# Reshaping a minibinder against a peptidase S58-like protein

The surface covered by this minibinder is built from a pair of strands, their neighbouring loops and a short stretch of helix, with both hydrophobic and acidic side chains on display. It belongs to a peptidase S58-like protein from Pseudonocardiaceae, and the sequence used here may be just one domain of it.

Target sequence: MLLGRVAGAVVVPAPGGMAVGVDTRGAPIGTRELDLLDPSALVQRVHAVVLSESPSTPNGVVRWLAERGHGFPVDGGVVPIVCGAAVGAPGEDVGYAACEAAVEGVPPAVVLIGDRAAALVVVDADLDKAGCRRVAMSAQDGLVRAGVRVPSTVFALATGVATGTPLDELCTAAAKDVFRALA

Starting binder, 69 residues: MKMTEKELRKYVKEKVKVFKKGLKEKGIKPKTEKEKRWVYSRLILELLKGPGDIDLLLKIAKEYKKTLN

Structure prediction before any mutation:
Amino acid sequence: MLLGRVAGAVVVPAPGGMAVGVDTRGAPIGTRELDLLDPSALVQRVHAVVLSESPSTPNGVVRWLAERGHGFPVDGGVVPIVCGAAVGAPGEDVGYAACEAAVEGVPPAVVLIGDRAAALVVVDADLDKAGCRRVAMSAQDGLVRAGVRVPSTVFALATGVATGTPLDELCTAAAKDVFRALA
Amino acid sequence: MKMTEKELRKYVKEKVKVFKKGLKEKGIKPKTEKEKRWVYSRLILELLKGPGDIDLLLKIAKEYKKTLN
């Protein structure tokens, strides 16, 4: 699983797509395409998750993926599915640069704190997006334990590797991983 | 929600109508191929939020692609 990090952004680009779930607490200001992660929506795979300062940064990620033909296939091209949460004010789009910096290897969790909080947790499991959403809901407890009181968005990203770990254990681990990322 | 092809075509038609109204209100008139692809991508993202068979949805959406210009 790839991770790109630059000043102002963390991106997990997944050219082949990945299962992603989201949970939000408070007003979802500065978020992108979270409606696509609703379990009732048709989309099952996401091509990137972006945590950023600026809400513009997902635009650069979309461009990077599209230029390389990565996305949901349509007539005459692709539509990259890029979901994101921004913690700060509008500013520079660093999404393309973050993708250019992407290397193999992700930490268990990443947290950004600003006016809002944005987090991702990586789950070693073969989950659908409903299962990922359950993990994301539990991971919110890690922010609460760390004293985070601002509106927050948490993504859970499944690796697709079936390990047999029960869902409740994955949920407990995700909360711990988010808490440790702040401790 | 599951839809017949007829129901899905009606639903897509109404979504495209609303989408086009939004383009007009924002003054978006795509001229370059890059702009046309961007507009079509935005329509596809809106349609993917809803119900229905993905393959059938994409087939129906293709029929509207040129009408976005």

All the structures here are computer predictions, and every outcome was calculated from the modelled interface rather than measured. Each step made one substitution in the parent, meaning the best design up to that point, and was compared with it. The starting design had no reliably predicted placement on the target.

## Step 1: Lys49→Ile

With Lys49→Ile in its second helix, the binder was predicted to bind better. It now settled into a credible position, with Ile49 resting against the target's Asp35 and Leu36. A compact hydrophobic side chain probably suited Leu36 better than a long, charged one, although there were no trustworthy earlier contacts to compare. This design became the parent.

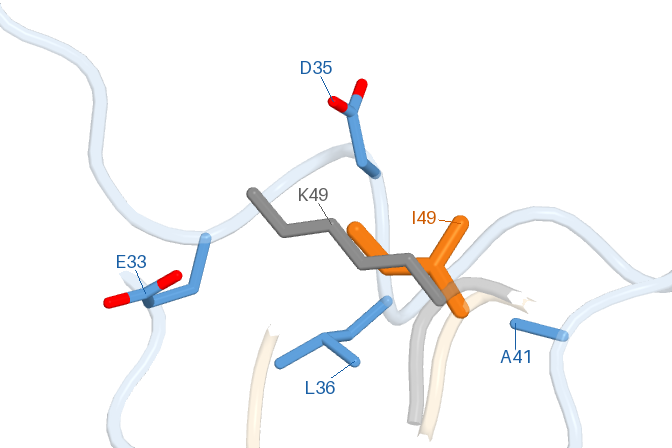
Lys49→Ile near the target's Asp35 and Leu36, with the old side chain in gray, the new one in orange and target residues in blue. The close-ups each come from a single predicted structure, whose polar contacts are dashed; the text goes by what most predictions agree on, which may be fewer bonds.

## Step 2: Leu48→Trp

The predicted effect of Leu48→Trp was strongly negative. In the parent, Leu48 nestled against the target's Leu42, Val43 and Phe72, and its backbone formed a hydrogen bond with that of Leu42. With tryptophan, the binder could no longer be placed reliably, perhaps because the large ring did not fit a space that leucine already filled. Leu48 stayed.

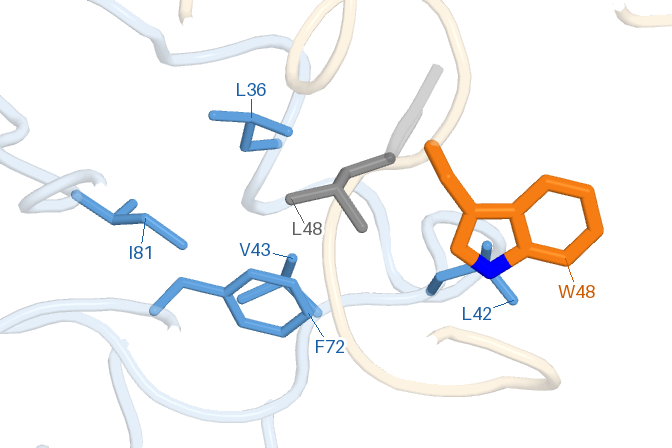
Leu48→Trp laid onto the parent's pose, near the target's Leu42, Val43 and Phe72.

## Step 3: Arg37→Trp

Arg37→Trp, earlier in the same helix, was predicted to bind far more tightly. The arginine had made no lasting contact with the target, whereas the tryptophan lay against the target's Val74 and Gly77. Glycine has no side chain and leaves its backbone exposed, so a broad, flat ring plausibly made a good cover for it. The binder's Ile44 lost contact with the target's Val79, but Trp37 was carried forward.

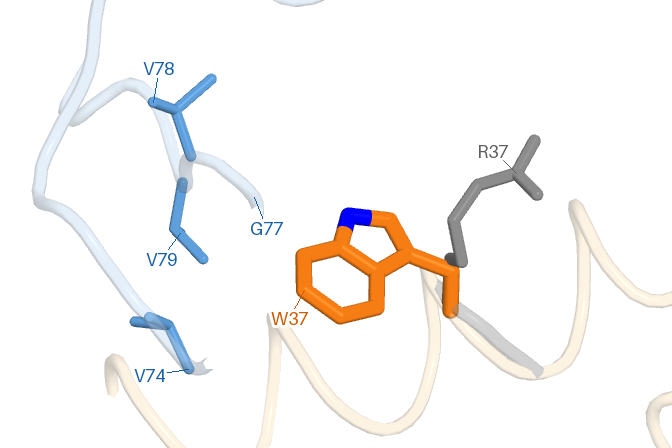
Arg37→Trp beside the target's Val74, Gly77, Val78 and Val79.

## Step 4: Leu57→Ser

Leu57→Ser, in the third helix, was expected to give a weaker binder. Leu57 had only grazed the target's Leu42, and serine made no consistent contact at all. The binder's Leu45 also came away from the target's Ile81, which suggests that Leu57 helped support the surrounding packing. The parent was kept.

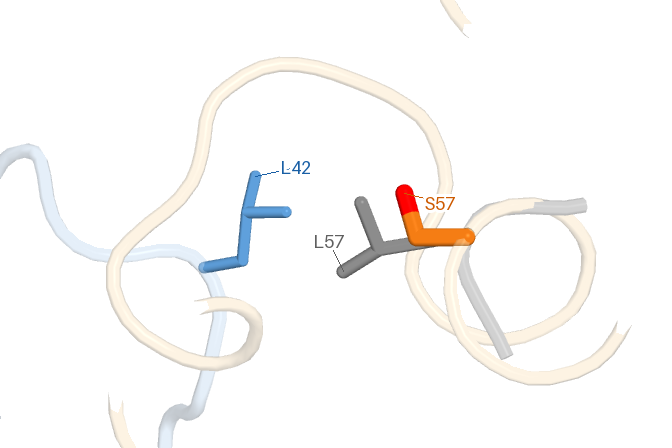
Leu57→Ser near the target's Leu42.

## Step 5: Gly52→Ala

The binder carrying Gly52→Ala was predicted to bind much worse. Gly52 sat in the loop between the second and third helices, just brushing the target's Leu42, and adding a methyl group left no dependable bound model. Glycine can adopt backbone angles that strain other residues, so the loop may have needed that freedom, or simply lacked room. Glycine was retained.

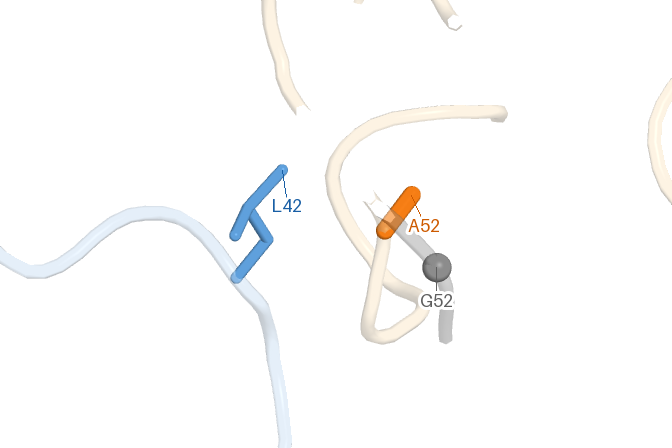
Gly52→Ala next to the target's Leu42.

## Step 6: Ile54→His

For Ile54→His, the prediction was much weaker binding. Ile54, at the start of the third helix, had pressed against the target's Leu42 and Phe72, and the histidine variant found no convincing position. A polar ring was probably a poor replacement between those oily side chains. The substitution was dropped.

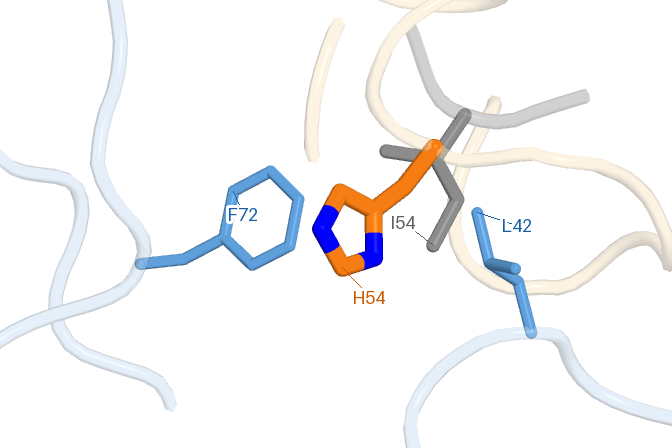
Ile54→His with the target's Leu42 and Phe72.

## Step 7: Ile44→Thr

Ile44→Thr was expected to make a far weaker binder. Isoleucine had leaned on the target's Val74, which the smaller, more polar threonine hardly reached. Elsewhere, the binder's Tyr40 gained a hydrogen bond to the backbone of the target's Asp75, and its Lys65 gained a salt bridge to the same residue. These polar additions apparently could not make up for the lost hydrophobic packing, and Ile44 remained.

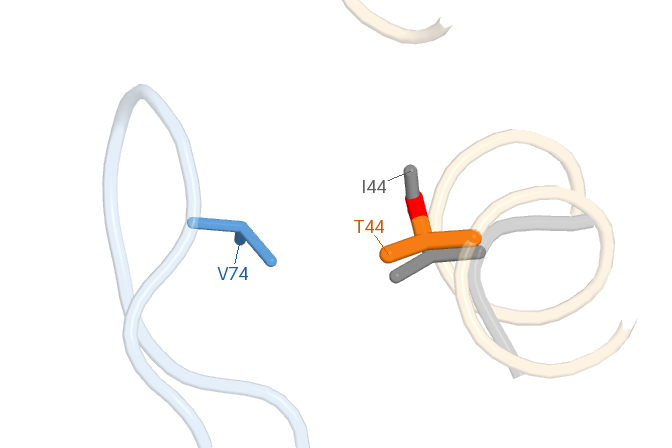
Ile44→Thr beside the target's Val74.

## Step 8: Leu48→Arg

Leu48→Arg had a large negative predicted effect. Leucine's contacts with the target's Leu42, Val43 and Phe72 disappeared, along with the backbone hydrogen bond, and the arginine lay against the target's Ser40 and Ala41 instead.

The whole binder shifted. Its Trp37 picked up the target's Val78 and Val79, its Ser41 moved from Val79 to Val74, and its Leu45 let go of Val79. Even separating the like charges of binder Arg42 and target Arg32 did not rescue it. The hydrophobic site most likely could not accommodate a long, charged side chain. The parent stood.

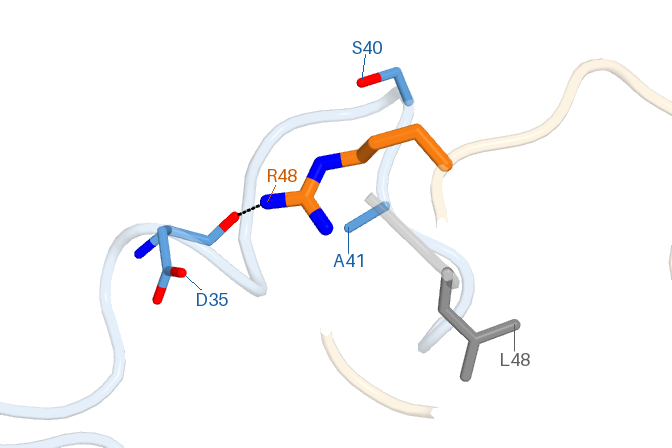
Leu48→Arg near the target's Asp35, Ser40 and Ala41, with the parent laid onto the new pose.

## Step 9: Ile49→Leu

Changing Ile49→Leu gave a design predicted to bind more weakly. Both side chains touched the target's Asp35 and Leu36, but the binder's Leu45 lost its own contact with Leu36. Leucine branches one carbon farther from the backbone than isoleucine, and that may have disturbed its neighbour's fit. Ile49 was kept.

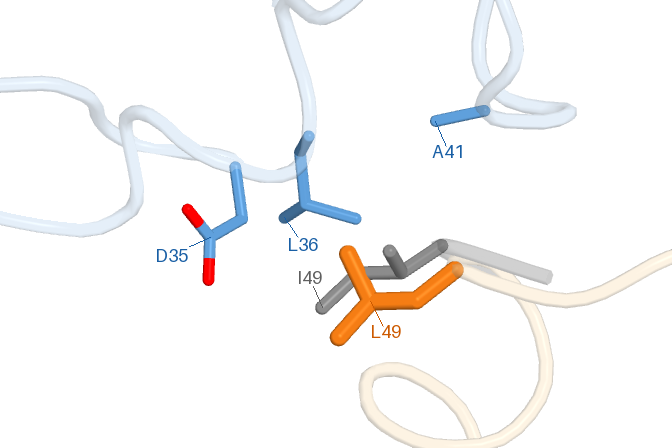
Ile49→Leu near the target's Asp35, Leu36 and Ala41.

## Step 10: Ile49→Val

Ile49→Val left predicted binding essentially unchanged. Valine preserved the contacts with the target's Asp35 and Leu36. Like isoleucine, it branches at the first side-chain carbon, so that shape seemed to matter more here than size. With nothing gained, the parent kept its isoleucine.

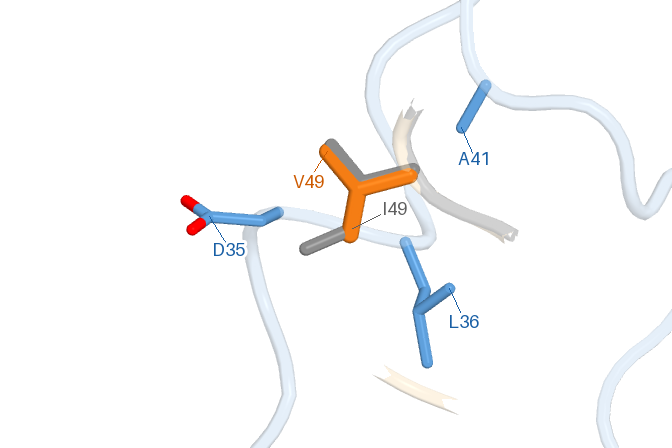
Ile49→Val near the target's Asp35, Leu36 and Ala41.

## Step 11: Asp53→Glu

Asp53→Glu, in the binder's loop, was expected to yield a stronger binder. Aspartate had no regular contact with the target, while the longer glutamate just skimmed the target's Leu42. So light a touch did not really explain the gain. Glu53 joined Trp37 and Ile49 in the new parent.

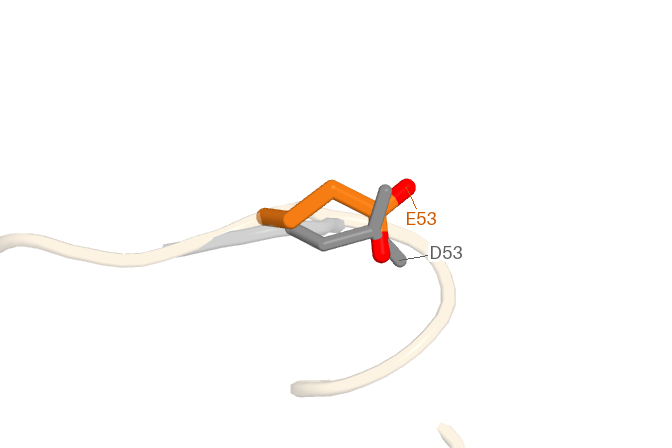
Asp53→Glu, with no target residue close enough to be drawn.

## Step 12: Leu57→Ser

Tried on the parent containing Glu53, Leu57→Ser was again predicted to bind worse. As before, the faint contact with the target's Leu42 vanished and the binder's Leu45 parted from the target's Ile81. This time the binder's Ile44 gained contact with the target's Val79, to no overall benefit. The repeat supported an indirect role for Leu57, which stayed.

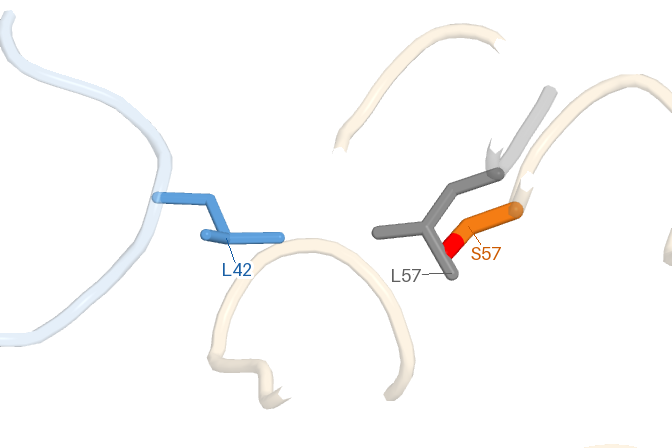
Leu57→Ser in the Glu53 parent, near the target's Leu42.

## Step 13: Leu58→Ile

The predicted effect of Leu58→Ile was negative. Either side chain reached from the third helix to the target's Phe72 and Val74, so the contacts offered no explanation. Isoleucine may have fitted less snugly, or been less comfortable in the helix. Leu58 was retained.

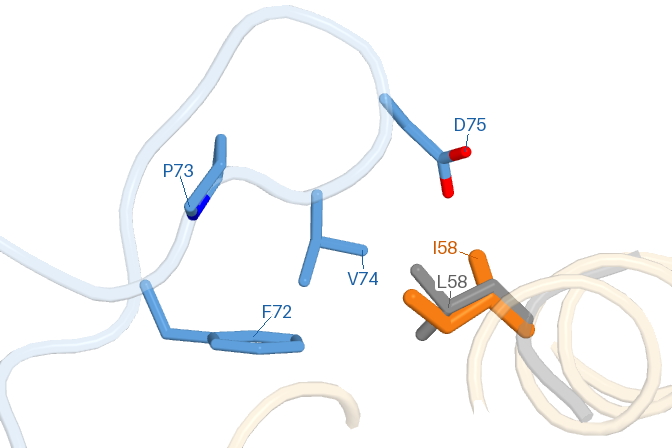
Leu58→Ile beside the target's Phe72, Pro73, Val74 and Asp75.

## Step 14: Lys6→Glu

Lys6→Glu was predicted to bind about as well as the parent. Neither residue at this position in the first helix engaged the target, which probably explains why reversing the charge mattered so little. The substitution was not adopted.

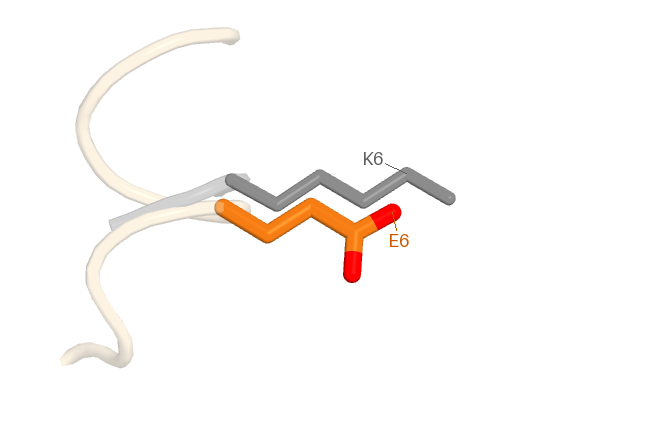
Lys6→Glu, with no target residue near enough to appear.

## Step 15: Gly52→Glu

With Gly52→Glu, the design was expected to be a much weaker binder. Glycine's glancing contact with the target's Leu42 gave way to a complex that could not be modelled with confidence. Since alanine had done the same, the likely problem was having any side chain here, whatever its charge. Gly52 remained.

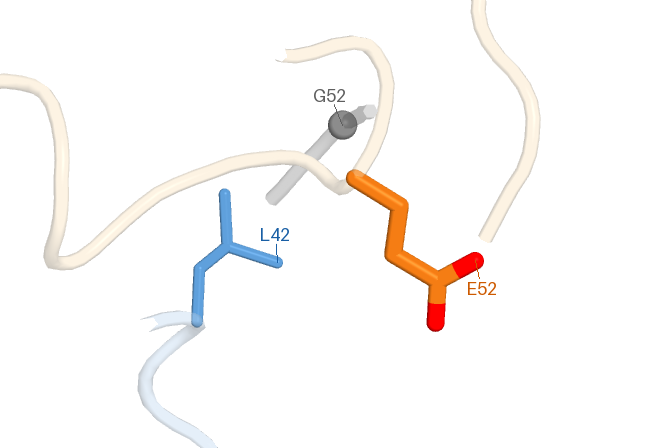
Gly52→Glu next to the target's Leu42.

## Step 16: Leu48→Met

Leu48→Met was predicted to bind far more weakly. Yet methionine kept both the backbone hydrogen bond to the target's Leu42 and the packing against Val43 and Phe72, so the contacts did not account for the drop. Together with the tryptophan and arginine results, this suggested a site closely matched to leucine's compact, branched shape. The parent was unchanged.

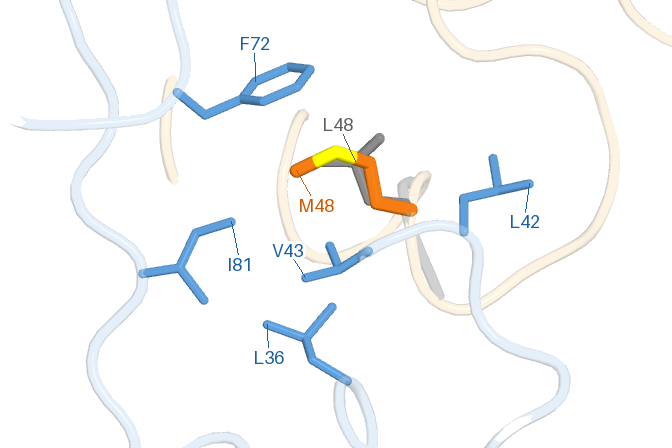
Leu48→Met among the target's Leu36, Leu42, Val43, Phe72 and Ile81.

## Step 17: Leu58→Glu

Predicted binding was much worse with Leu58→Glu. Leucine had spanned the target's Phe72 and Val74, whereas glutamate touched only Val74. Losing the aromatic partner and putting a charge on a hydrophobic surface probably both contributed. The substitution was discarded.

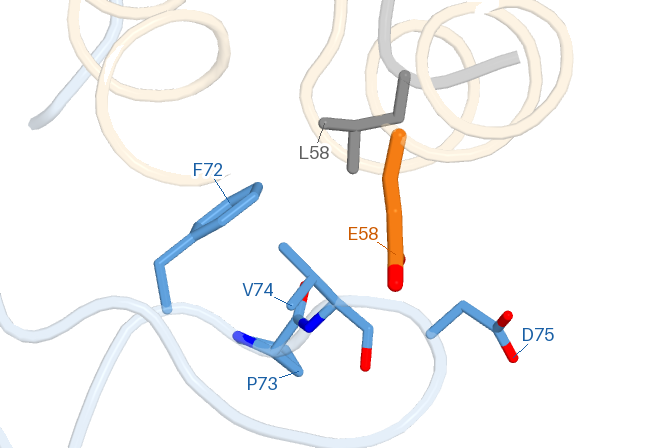
Leu58→Glu beside the target's Phe72, Pro73, Val74 and Asp75.

## The final design

The best design overall was the one from step 11, carrying Arg37→Trp + Lys49→Ile + Asp53→Glu. It had a confidently modelled interface and was predicted to bind far better than the starting design.

Final binder: MKMTEKELRKYVKEKVKVFKKGLKEKGIKPKTEKEKWWVYSRLILELLIGPGEIDLLLKIAKEYKKTLN

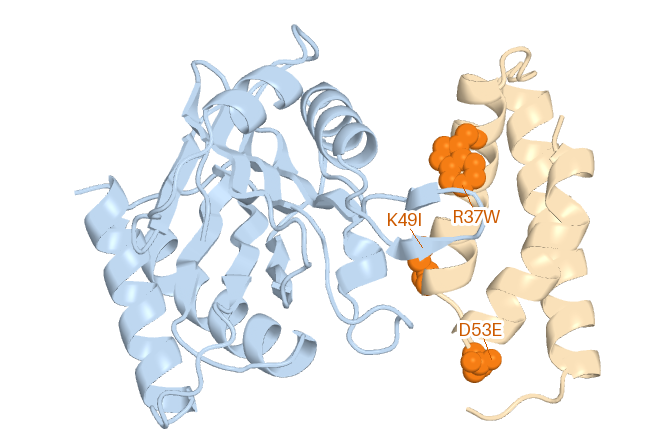
The whole final complex, with the target in pale blue, the binder in pale orange and the side chains of Trp37, Ile49 and Glu53 as orange spheres.

## What this target wants from a binder

The predictions favor closely fitted hydrophobic side chains on the binder's second and third helices. At the centre, they favor binder Leu48 against the target's Val43 and Phe72, with a backbone hydrogen bond to target Leu42. Binder Ile54 covers the target's Leu42 and Phe72, and binder Leu58 bridges Phe72 and Val74. On one flank, tryptophan at binder position 37 suits the target's Val74, Gly76 and Gly77. On the other, isoleucine or valine at binder position 49 suits the target's Asp35 and Leu36.

The final model also has binder Leu45 against the target's Leu36, Val79 and Ile81, and binder Ser41 against Val79. Salt bridges join binder Arg42 to target Glu33 and binder Lys62 to target Asp75. None of these binder positions was varied, so their individual importance is untested.

In supporting roles on the binder, the predictions favor Ile44, Gly52, Leu57 and, for unclear reasons, Glu53. They argue against adding a side chain at position 52, and against polar or charged replacements at 44, 48, 54, 57 and 58. Hydrophobicity alone is not enough either: tryptophan or methionine at 48, leucine at 49 and isoleucine at 58 were all predicted to weaken binding.